**Supplementary Note: Single and paired substitutions in a helical minibinder against archaeal Replication factor A**

The site considered here poses a mixed chemical problem. Exposed aromatic rings, which favor nonpolar contact, lie among arginines and lysines, which favor acidic partners, and the strands and loops that carry them also present backbone groups able to hydrogen-bond. A binder must therefore bury greasy surface without leaving charge or polar backbone unanswered. The target was Replication factor A from Archaea, a single-stranded DNA-binding protein, and the binder was a minibinder of 85 residues. All structures and outcomes below were computed, not measured, and any of them may be mistaken.

Target sequence: MVKSAAAVDYSEPLTPIADIGINSSYSVSGHVSGLDEIREFERADGTKNRVSNIYVSDDTGRIKVALWGEHADIVNNLDIGSEIRIIDAYAKAGRNEEVELSAGARTSIQILRK
Starting binder sequence: DKRKRKFTKEELNYIYNYFKYRYERLKAAVKRRGGGSTDEEEEILEEMEMILEAMRQFEDAEVIEEFMEQMEALMASLEARLRAA

A model of the two together, with the target as the first chain:
């Protein structure tokens, strides 16, 4: 009997990237198609924070995802082409009428394949 | 043209204060609303606060302009939620 942690259940309500609108939260799956550098800075209390942007593509589109704090550290484990799932990220407006996602405290990120 | 411009300390202080003021007004408006803030509104406010912290610690114009764009988008999101309430 296998007692491994439950695998990611693909029944999560995933949204095609082309269908993402602003002012709500969405879950997506795709592959990494862009990686930005990690930027570090200090919080007001003197502890460190980090931010990075990644780009995720599926069959319908490509979306920029802002990764804050511990989420930004995941960039060190990603390459272009890595398969990734992002759960419950907030959608916001970006440049040129594009939508972007932000990974916050409620967001879960899973590397499905490196 | 491709040369990286840096904002002066005076420019950075002006930009920071402009967004800090708008942030504080929106935060207050969200908190005064009946029913209080939602989880998503709190996430937006937290992201705005992190951006404000970051803005004080970089001077490259490209980096600061990116943060400014993000702040405008997040503020527009909160404003839309306030209008819908």
């Amino acid at each position: 009997m296998v007692k491994s942690a439950a695998a990611v259940d693909y029944s999560e309500p995933l949204t095609p990237i082309a269908d993402i609108g602003i002012n709500s939260s969405y879950s997506v799956s795709g592959h990494v198609s862009g990686l930005d550098e990690i930027r570090e800075f200090e919080r007001a209390d003197g502890t460190k924070n980090r931010v990075s942007n990644i780009y995720v593509s599926d069959d319908t589109g490509r979306i920029k995802v802002a990764l804050w704090g511990e989420h930004a550290d995941i960039v060190n484990n990603l390459d272009i082409g890595s398969e990734i799932r992002i759960i419950d990220a907030y959608a916001k407006a970006g440049r040129n009428e594009e939508v972007e996602l932000s990974a916050g405290a409620r967001t879960s990120i899973q590397i499905l394949r490196k | 043209d491709k040369r990286k411009r840096k904002f002066t300390k005076e420019e950075l202080n002006y930009i920071y204060n402009y967004f800090k003021y708008r942030y504080e007004r929106l935060k207050a408006a969200v908190k005064r609303r009946g029913g209080g803030s939602t989880d998503e509104e709190e996430e937006i406010l937290e992201e705005m606060e992190m951006i404000l912290e970051a803005m004080r610690q970089f001077e490259d114009a490209e980096v600061i302009e990116e943060f400014m764009e993000q702040m405008e988008a997040l503020m527009a999101s909160l404003e839309a939620r306030l209008r819908a309430a």

On the target, the aromatic residues are F41, W68 and Y90, and the basic ones include R39, R43, K64, K92, R95 and R106. The starting binder met them with its second and third helices. In helix 2, E43 paired with R106, E47 with K92, and M50 and I51 lay on W68. In helix 3, E66 paired with R39 and K64, and E69 with R95. The starting binder served as the first baseline.

1. Trial 1 tested the substitution A73G in helix 3 of the binder. In the baseline, the A73 methyl group rested against target A93. It seemed that A73G, when placed in the baseline, was favorable to predicted binding, and it was carried forward. G73 made only slight contact with K92 and A93. Elsewhere, the backbone of binder E43 gained a hydrogen bond to Y90, F67 reached V51 and S77 reached K92, while E66 lost its salt bridge with R39 and S77 its hydrogen bond to N23. The smaller residue may have let the helix settle differently, since the gains lay away from position 73 itself.

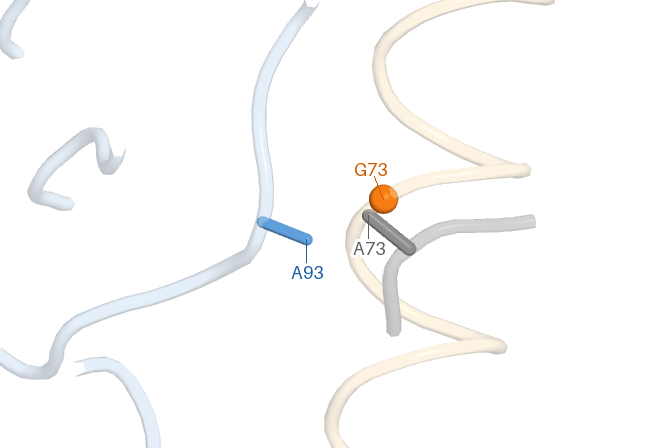
Close-up of A73G, with the old side chain in gray, the new residue in orange and target residue A93 in blue. These views use one predicted model apiece and draw its polar contacts as dashes; only those that persist from model to model count as bonds in the text.

2. Trial 2 tested L74P, next along helix 3. L74 lay against target K92, its nonpolar side chain covering part of the lysine. Binding-wise, the L74P variant was predicted to be impaired, and the baseline stood. P74 still touched K92, and new salt bridges joined binder E46 to R43 and E66 to R39. However, E43 lost its backbone hydrogen bond to Y90 and its side-chain hydrogen bonds to the backbone of A105 and R106. Proline fits poorly within a helix, so a disturbance of the binder's own structure is the likelier cause than any lost contact at K92.

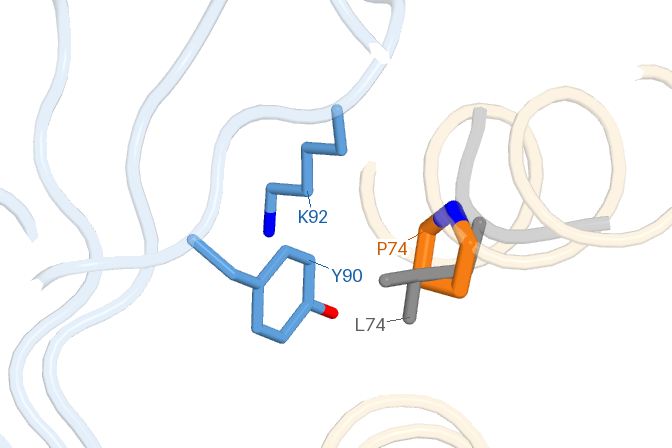
Close-up of L74P, with target residues Y90 and K92.

3. Trial 3 tested S77N, one helical turn further on. S77 touched target K92 and hydrogen-bonded through its side chain to the backbone of A93. The S77N variant showed poorer predicted binding, and the baseline was kept. N77 moved to N23 and hydrogen-bonded to the backbone of A91 instead. E66 regained its salt bridge with R39, but F67 no longer reached V51. Because one polar contact had replaced another, the contacts do not clearly explain the loss.

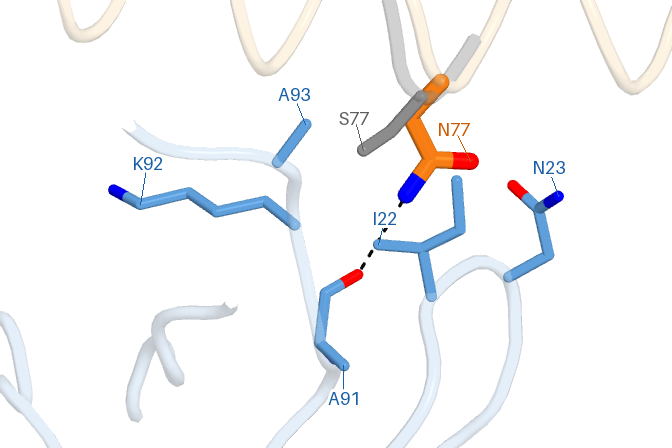
Close-up of S77N, with target residues I22, N23, A91, K92 and A93.

4. Trial 4 tested E40D, near the start of helix 2. E40 touched target S24 and hydrogen-bonded to both the side chain and the backbone of S25. If E40D were tested, it would be expected to come out about level with the baseline, which was retained. D40 kept only the hydrogen bond to the S25 side chain. Binder D39 gained a salt bridge with R106 and E66 a hydrogen bond to N53, while E43 lost its hydrogen bond to the backbone of A105. Aspartate is shorter but carries the same charge, and the small losses and gains may have offset one another.

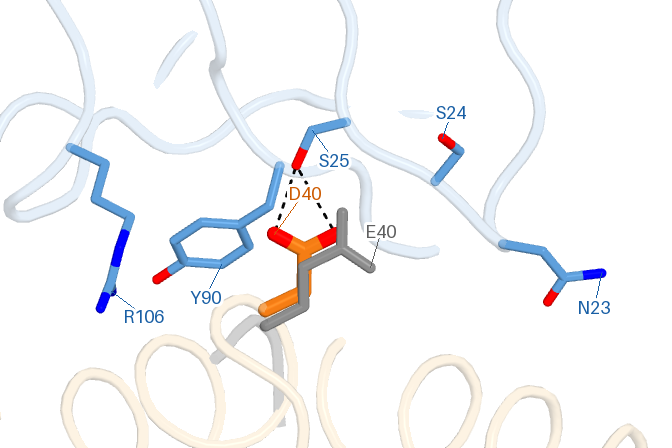
Close-up of E40D, with target residues N23, S24, S25, Y90 and R106.

5. Trial 5 tested E53A, towards the far end of helix 2. E53 lay against target F41 and R43, and its side chain hydrogen-bonded to the backbone of A44. Variant E53A, judged against the target: a large predicted loss in affinity, so the baseline remained. A53 made only marginal contact with the F41–A44 stretch. Contacts from E40 to S24, F58 to F41 and F67 to V51 also disappeared. Alanine has neither the charge to suit R43 nor a polar group to bond with the A44 backbone, which probably accounts for much of the loss.

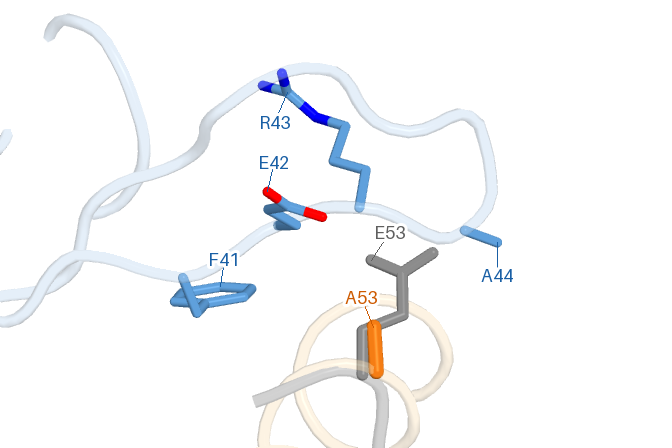
Close-up of E53A, with target residues F41, E42, R43 and A44.

6. Trial 6 tested E43I, in the middle of the helix 2 contact surface. E43 formed a salt bridge with target R106, hydrogen-bonded through its side chain to the backbone of A105 and R106, and bonded through its own backbone to Y90, which it also touched. It seemed that E43I, when placed in the baseline, was unfavorable to predicted binding, and it was not adopted. I43 still lay against Y90 and R106 but had no polar contact with them. Binder E47 also lost its contacts with Y90, although E66 gained a hydrogen bond to N53 and S77 one to N23. An uncharged side chain probably could not repay the loss of the pairing with R106.

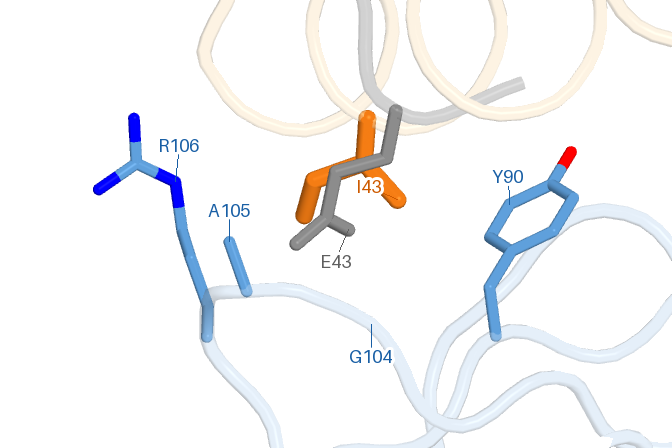
Close-up of E43I, with target residues Y90, G104, A105 and R106.

7. Trial 7 tested E43T at the same position, where E43 still made the Y90, A105 and R106 contacts just described. Binding-wise, the E43T variant was predicted to be impaired, and the baseline was unchanged. T43 scarcely met R106, and E47 again lost its hydrogen bond and its packing at Y90. Threonine is polar but short and uncharged, so it probably could not replace the glutamate's salt bridge.

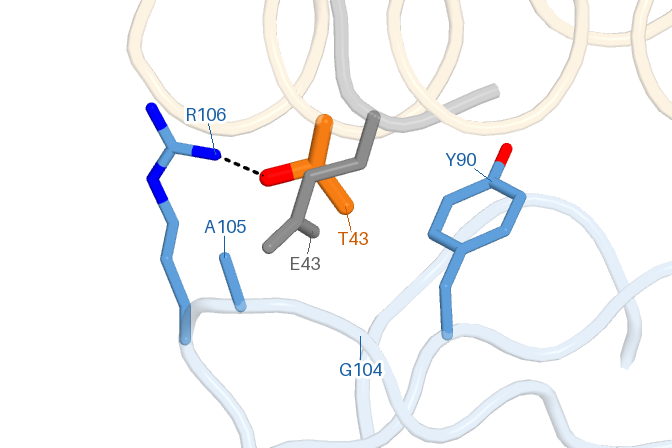
Close-up of E43T, with target residues Y90, G104, A105 and R106.

8. Trial 8 combined E40V and I51M, both in helix 2. E40 touched target S24 and hydrogen-bonded to S25, while I51 lay on W68. The E40V and I51M variant showed poorer predicted binding, and the baseline stood. V40 turned to Y90, and M51 stayed on W68. S77 gained a hydrogen bond to N23, but E43 and E47 lost contact with Y90. Valine cannot make the hydrogen bonds to S25, which may have contributed, but the pair leaves the two effects unseparated.

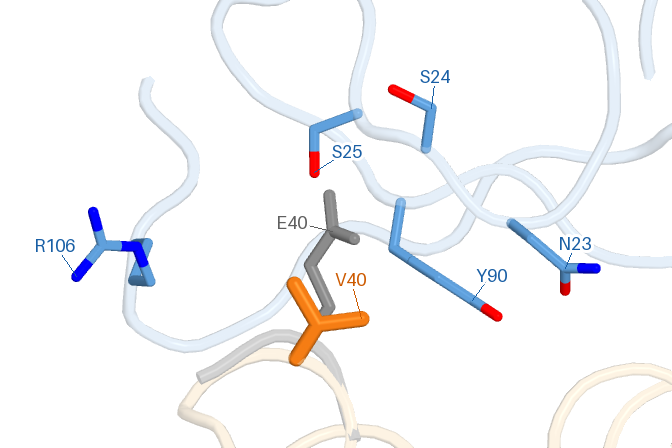
Close-up of E40V, with target residues N23, S24, S25, Y90 and R106.

9. Trial 9 tested A80L, near the end of helix 3. A80 just brushed target N23. If A80L were tested, it would be expected to come out ahead of the baseline, and it became part of the new one. L80 lay against I22, and E66 gained a hydrogen bond to N53. The larger nonpolar side chain probably buried surface on I22 that alanine had been too small to reach.

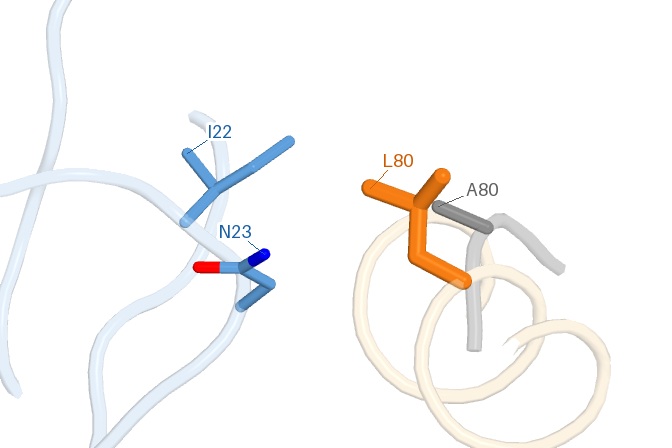
Close-up of A80L, with target residues I22 and N23.

10. Trial 10 combined M50N in helix 2 with E66L in helix 3. M50 lay on target W68. E66 formed a salt bridge with K64 and a hydrogen bond to N53, but also sat near the like charge of target D36. Variant M50N and E66L, judged against the target: essentially no predicted change in affinity, so the baseline was kept. N50 stayed on W68 and gained a hydrogen bond to N49, L66 made only faint contact with N53 and K64, and binder Q70 took up a hydrogen bond to N53. These new polar contacts may have balanced the lost salt bridge, though the pair does not show what either substitution did alone.

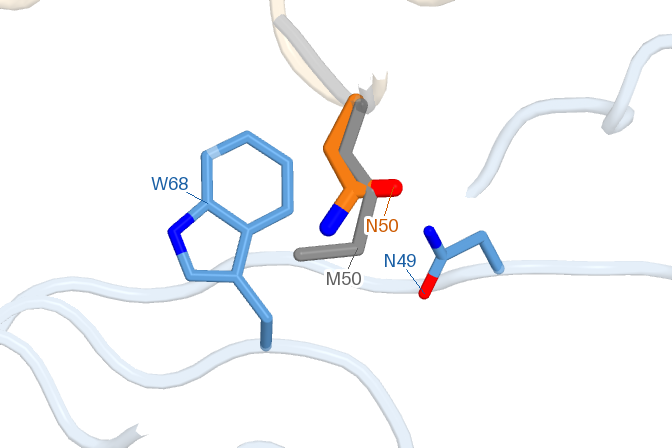
Close-up of M50N, with target residues N49 and W68.

11. Trial 11 combined E66D and Q70K, one turn apart in helix 3. E66 had the same contacts as in the previous trial, with K64, N53 and the nearby D36, while Q70 only skimmed target N53, W68 and K92. It seemed that E66D with Q70K, when placed in the baseline, was favorable to predicted binding, and both were carried forward. D66 kept its contacts with K64 and N53 and was no longer close to D36. K70 formed a salt bridge with E100, hydrogen-bonded to N53 and touched K92, despite lying near the like charge of K64. Binder E46 also gained a salt bridge with R43, and M50 reached F41 and R43, while E53 lost F41 and both S77 and R81 lost hydrogen bonds to the target backbone. The new pairing with acidic E100 is a plausible source of the gain, but the two substitutions were not separated.

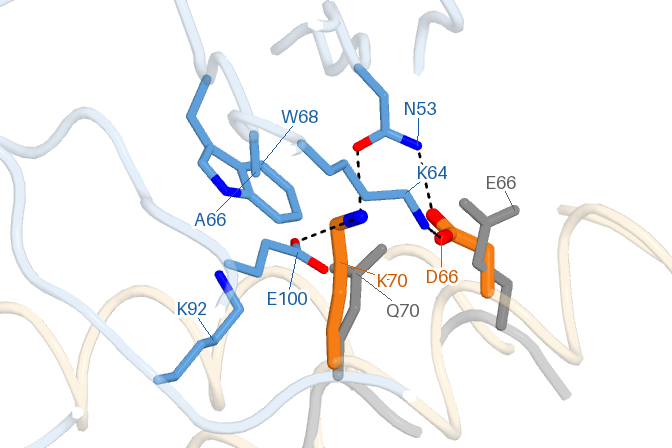
Close-up of Q70K and E66D, with target residues N53, K64, A66, W68, K92 and E100.

12. Trial 12 tested L74D in helix 3. L74 again lay against target K92. Binding-wise, the L74D variant was predicted to be badly impaired, and the baseline stood. The model did not settle on a trustworthy placement of this variant, so there are no new contacts to interpret. Exchanging a nonpolar side chain for a charged one may have cost burial that attraction to K92 did not recover.

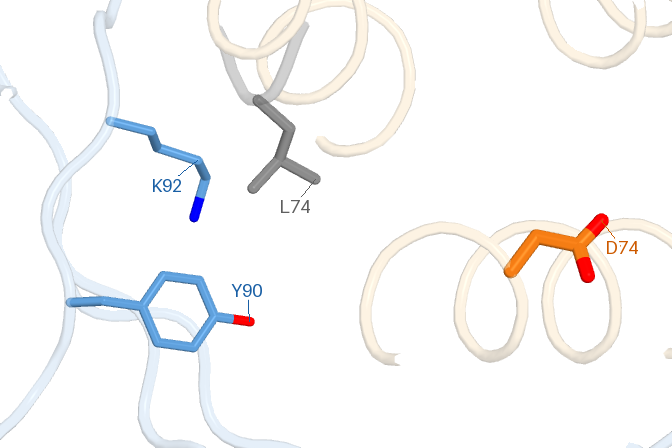
Close-up of L74D, with the variant laid onto the earlier design's pose and target residues Y90 and K92 shown.

13. Trial 13 combined E40L in helix 2 with K70V in helix 3. E40 hydrogen-bonded to the side chain and backbone of target S25, and K70 held E100 in a salt bridge, bonded to N53 and touched K92. The E40L and K70V variant showed far poorer predicted binding, and neither substitution was kept. L40 lay on N23 and Y90, while V70 made only weak contact with K92 and E100. E47 reached K92, E53 reached F41 and L74 reached Y90, but E43 lost its backbone bond to Y90 and its contacts with G104 and the A105 backbone. Valine cannot pair with E100, a likely part of the loss, though the pair prevents a firm assignment.

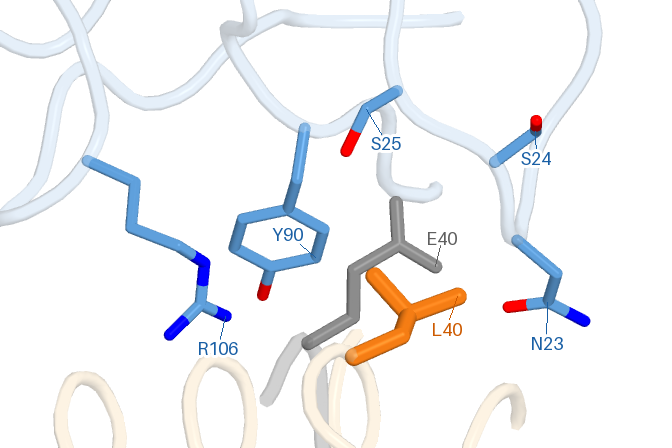
Close-up of E40L, with target residues N23, S24, S25, Y90 and R106.

14. Trial 14 tested E43D in helix 2. E43 formed its salt bridge with target R106, hydrogen-bonded to the backbone of A105 and R106, and met Y90 and G104. If E43D were tested, it would be expected to come out far behind the baseline, which was retained. D43 appeared in a different place, paired with R39 and lying against F41 and V51, and the contacts of E46 with R43 and of M50 with F41 and R43 were gone. The shorter acid may not have held R106 as glutamate did, leaving the binder to be modelled in a shifted position.

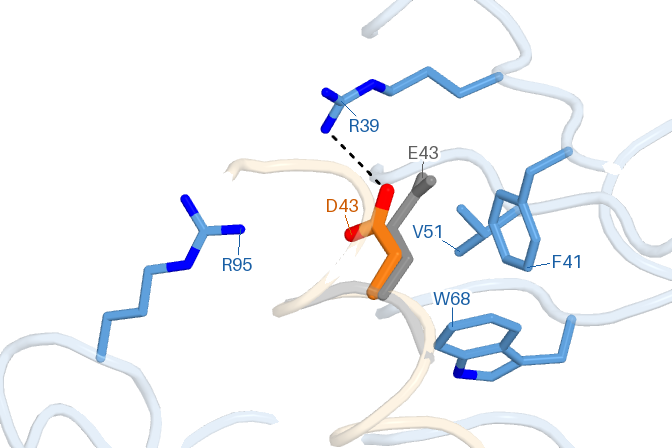
Close-up of E43D, with the old binder laid onto the new pose and target residues R39, F41, V51, W68 and R95 shown.

15. Trial 15 returned to S77N, now in the later baseline. Here S77 hydrogen-bonded through its side chain to the backbone of target I22. Variant S77N, judged against the target: about no predicted change in affinity, so the baseline was kept. N77 bonded to the backbone of A91 and touched K92, while E43 lost G104 and its bond to the A105 backbone. One polar side chain had again replaced another, and the contacts do not show why the result was milder than in the earlier background.

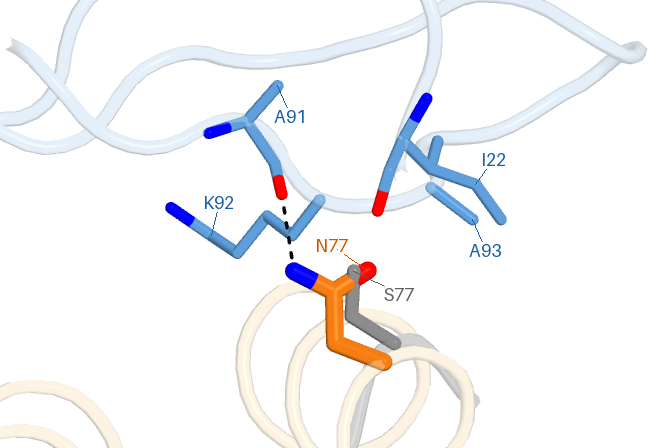
Close-up of S77N, with target residues I22, A91, K92 and A93.

16. Trial 16 combined E40L with S77N. E40 hydrogen-bonded to the side chain and backbone of target S25, and S77 to the backbone of I22. It seemed that E40L with S77N, when placed in the baseline, was largely inconsequential for predicted binding, and the baseline stayed. L40 lay on Y90. N77 touched N23 and K92, bonding to N23 through its own backbone and to the A91 backbone through its side chain. L74 also reached Y90, but E43 lost G104 and its bonds to the backbone of A105 and R106. Added nonpolar contact at Y90 may have offset the lost polar contacts.

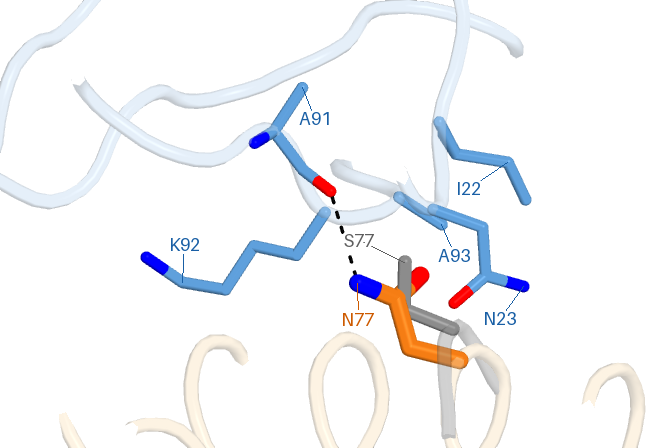
Close-up of S77N, with target residues I22, N23, A91, K92 and A93.

17. Trial 17 tested E53D in helix 2. E53 formed a salt bridge with target R43, hydrogen-bonded to the backbone of A44 and lay against both residues. Binding-wise, the E53D variant was predicted to be about unchanged, and it was not adopted. D53 kept all of those contacts. L74 and S77 gained contact with Y90, while E43 lost its contacts with Y90 and G104. The retained acidic group probably explains why so little changed.

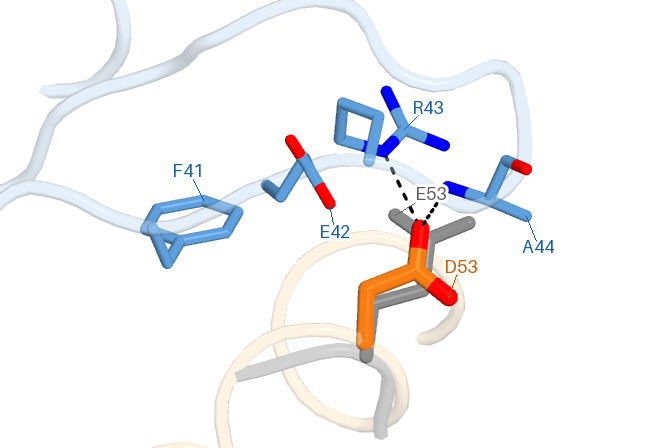
Close-up of E53D, with target residues F41, E42, R43 and A44.

The best design overall was therefore the baseline set in trial 11, which carried A73G, A80L, E66D and Q70K. It was predicted to bind far better than the starting binder.

Final binder sequence: DKRKRKFTKEELNYIYNYFKYRYERLKAAVKRRGGGSTDEEEEILEEMEMILEAMRQFEDAEVIEDFMEKMEGLMASLELRLRAA

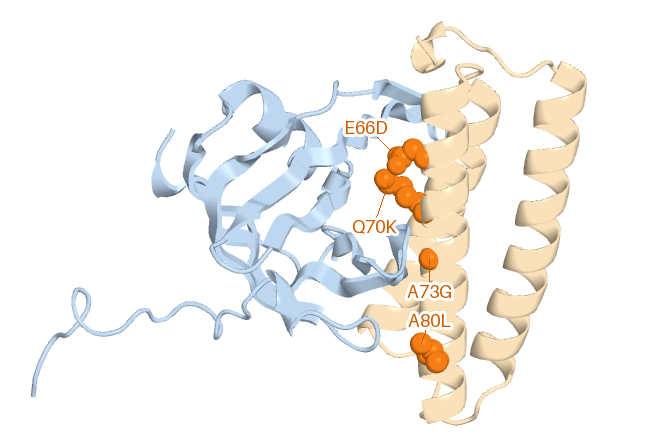
The whole final complex, with the target in pale blue, the binder in pale orange and the side chains that differ from the start as orange spheres.

Taken together, the predictions favor a binder that answers this target's basic residues with well-placed acids. Position 43 showed the strictest demand. Glutamate there met R106 and the neighboring backbone, and isoleucine, threonine and even aspartate were all predicted to be worse. Position 53, facing R43 and the A44 backbone, needed an acid but accepted either length, whereas alanine was costly. Position 40 was more forgiving: aspartate changed little, and leucine was tolerated in one pair but not in another, so its hydrogen bonds to S25 do not appear essential.

In helix 3, position 74 favored a nonpolar side chain that suits a helix, and both proline and aspartate should be avoided there. Leucine at position 80 was favored for its reach to I22, and glycine at position 73 for reasons the contacts only partly show. Lysine at position 70, opposite E100, and aspartate at position 66, near K64 and N53, were favored as a pair, so their separate worth remains open. Position 77 gained nothing from asparagine in either background, and serine remains the safer choice. M50 and I51 covered W68 in the final model, but they were changed only alongside other residues, so how strictly nonpolar side chains are needed there is unsettled.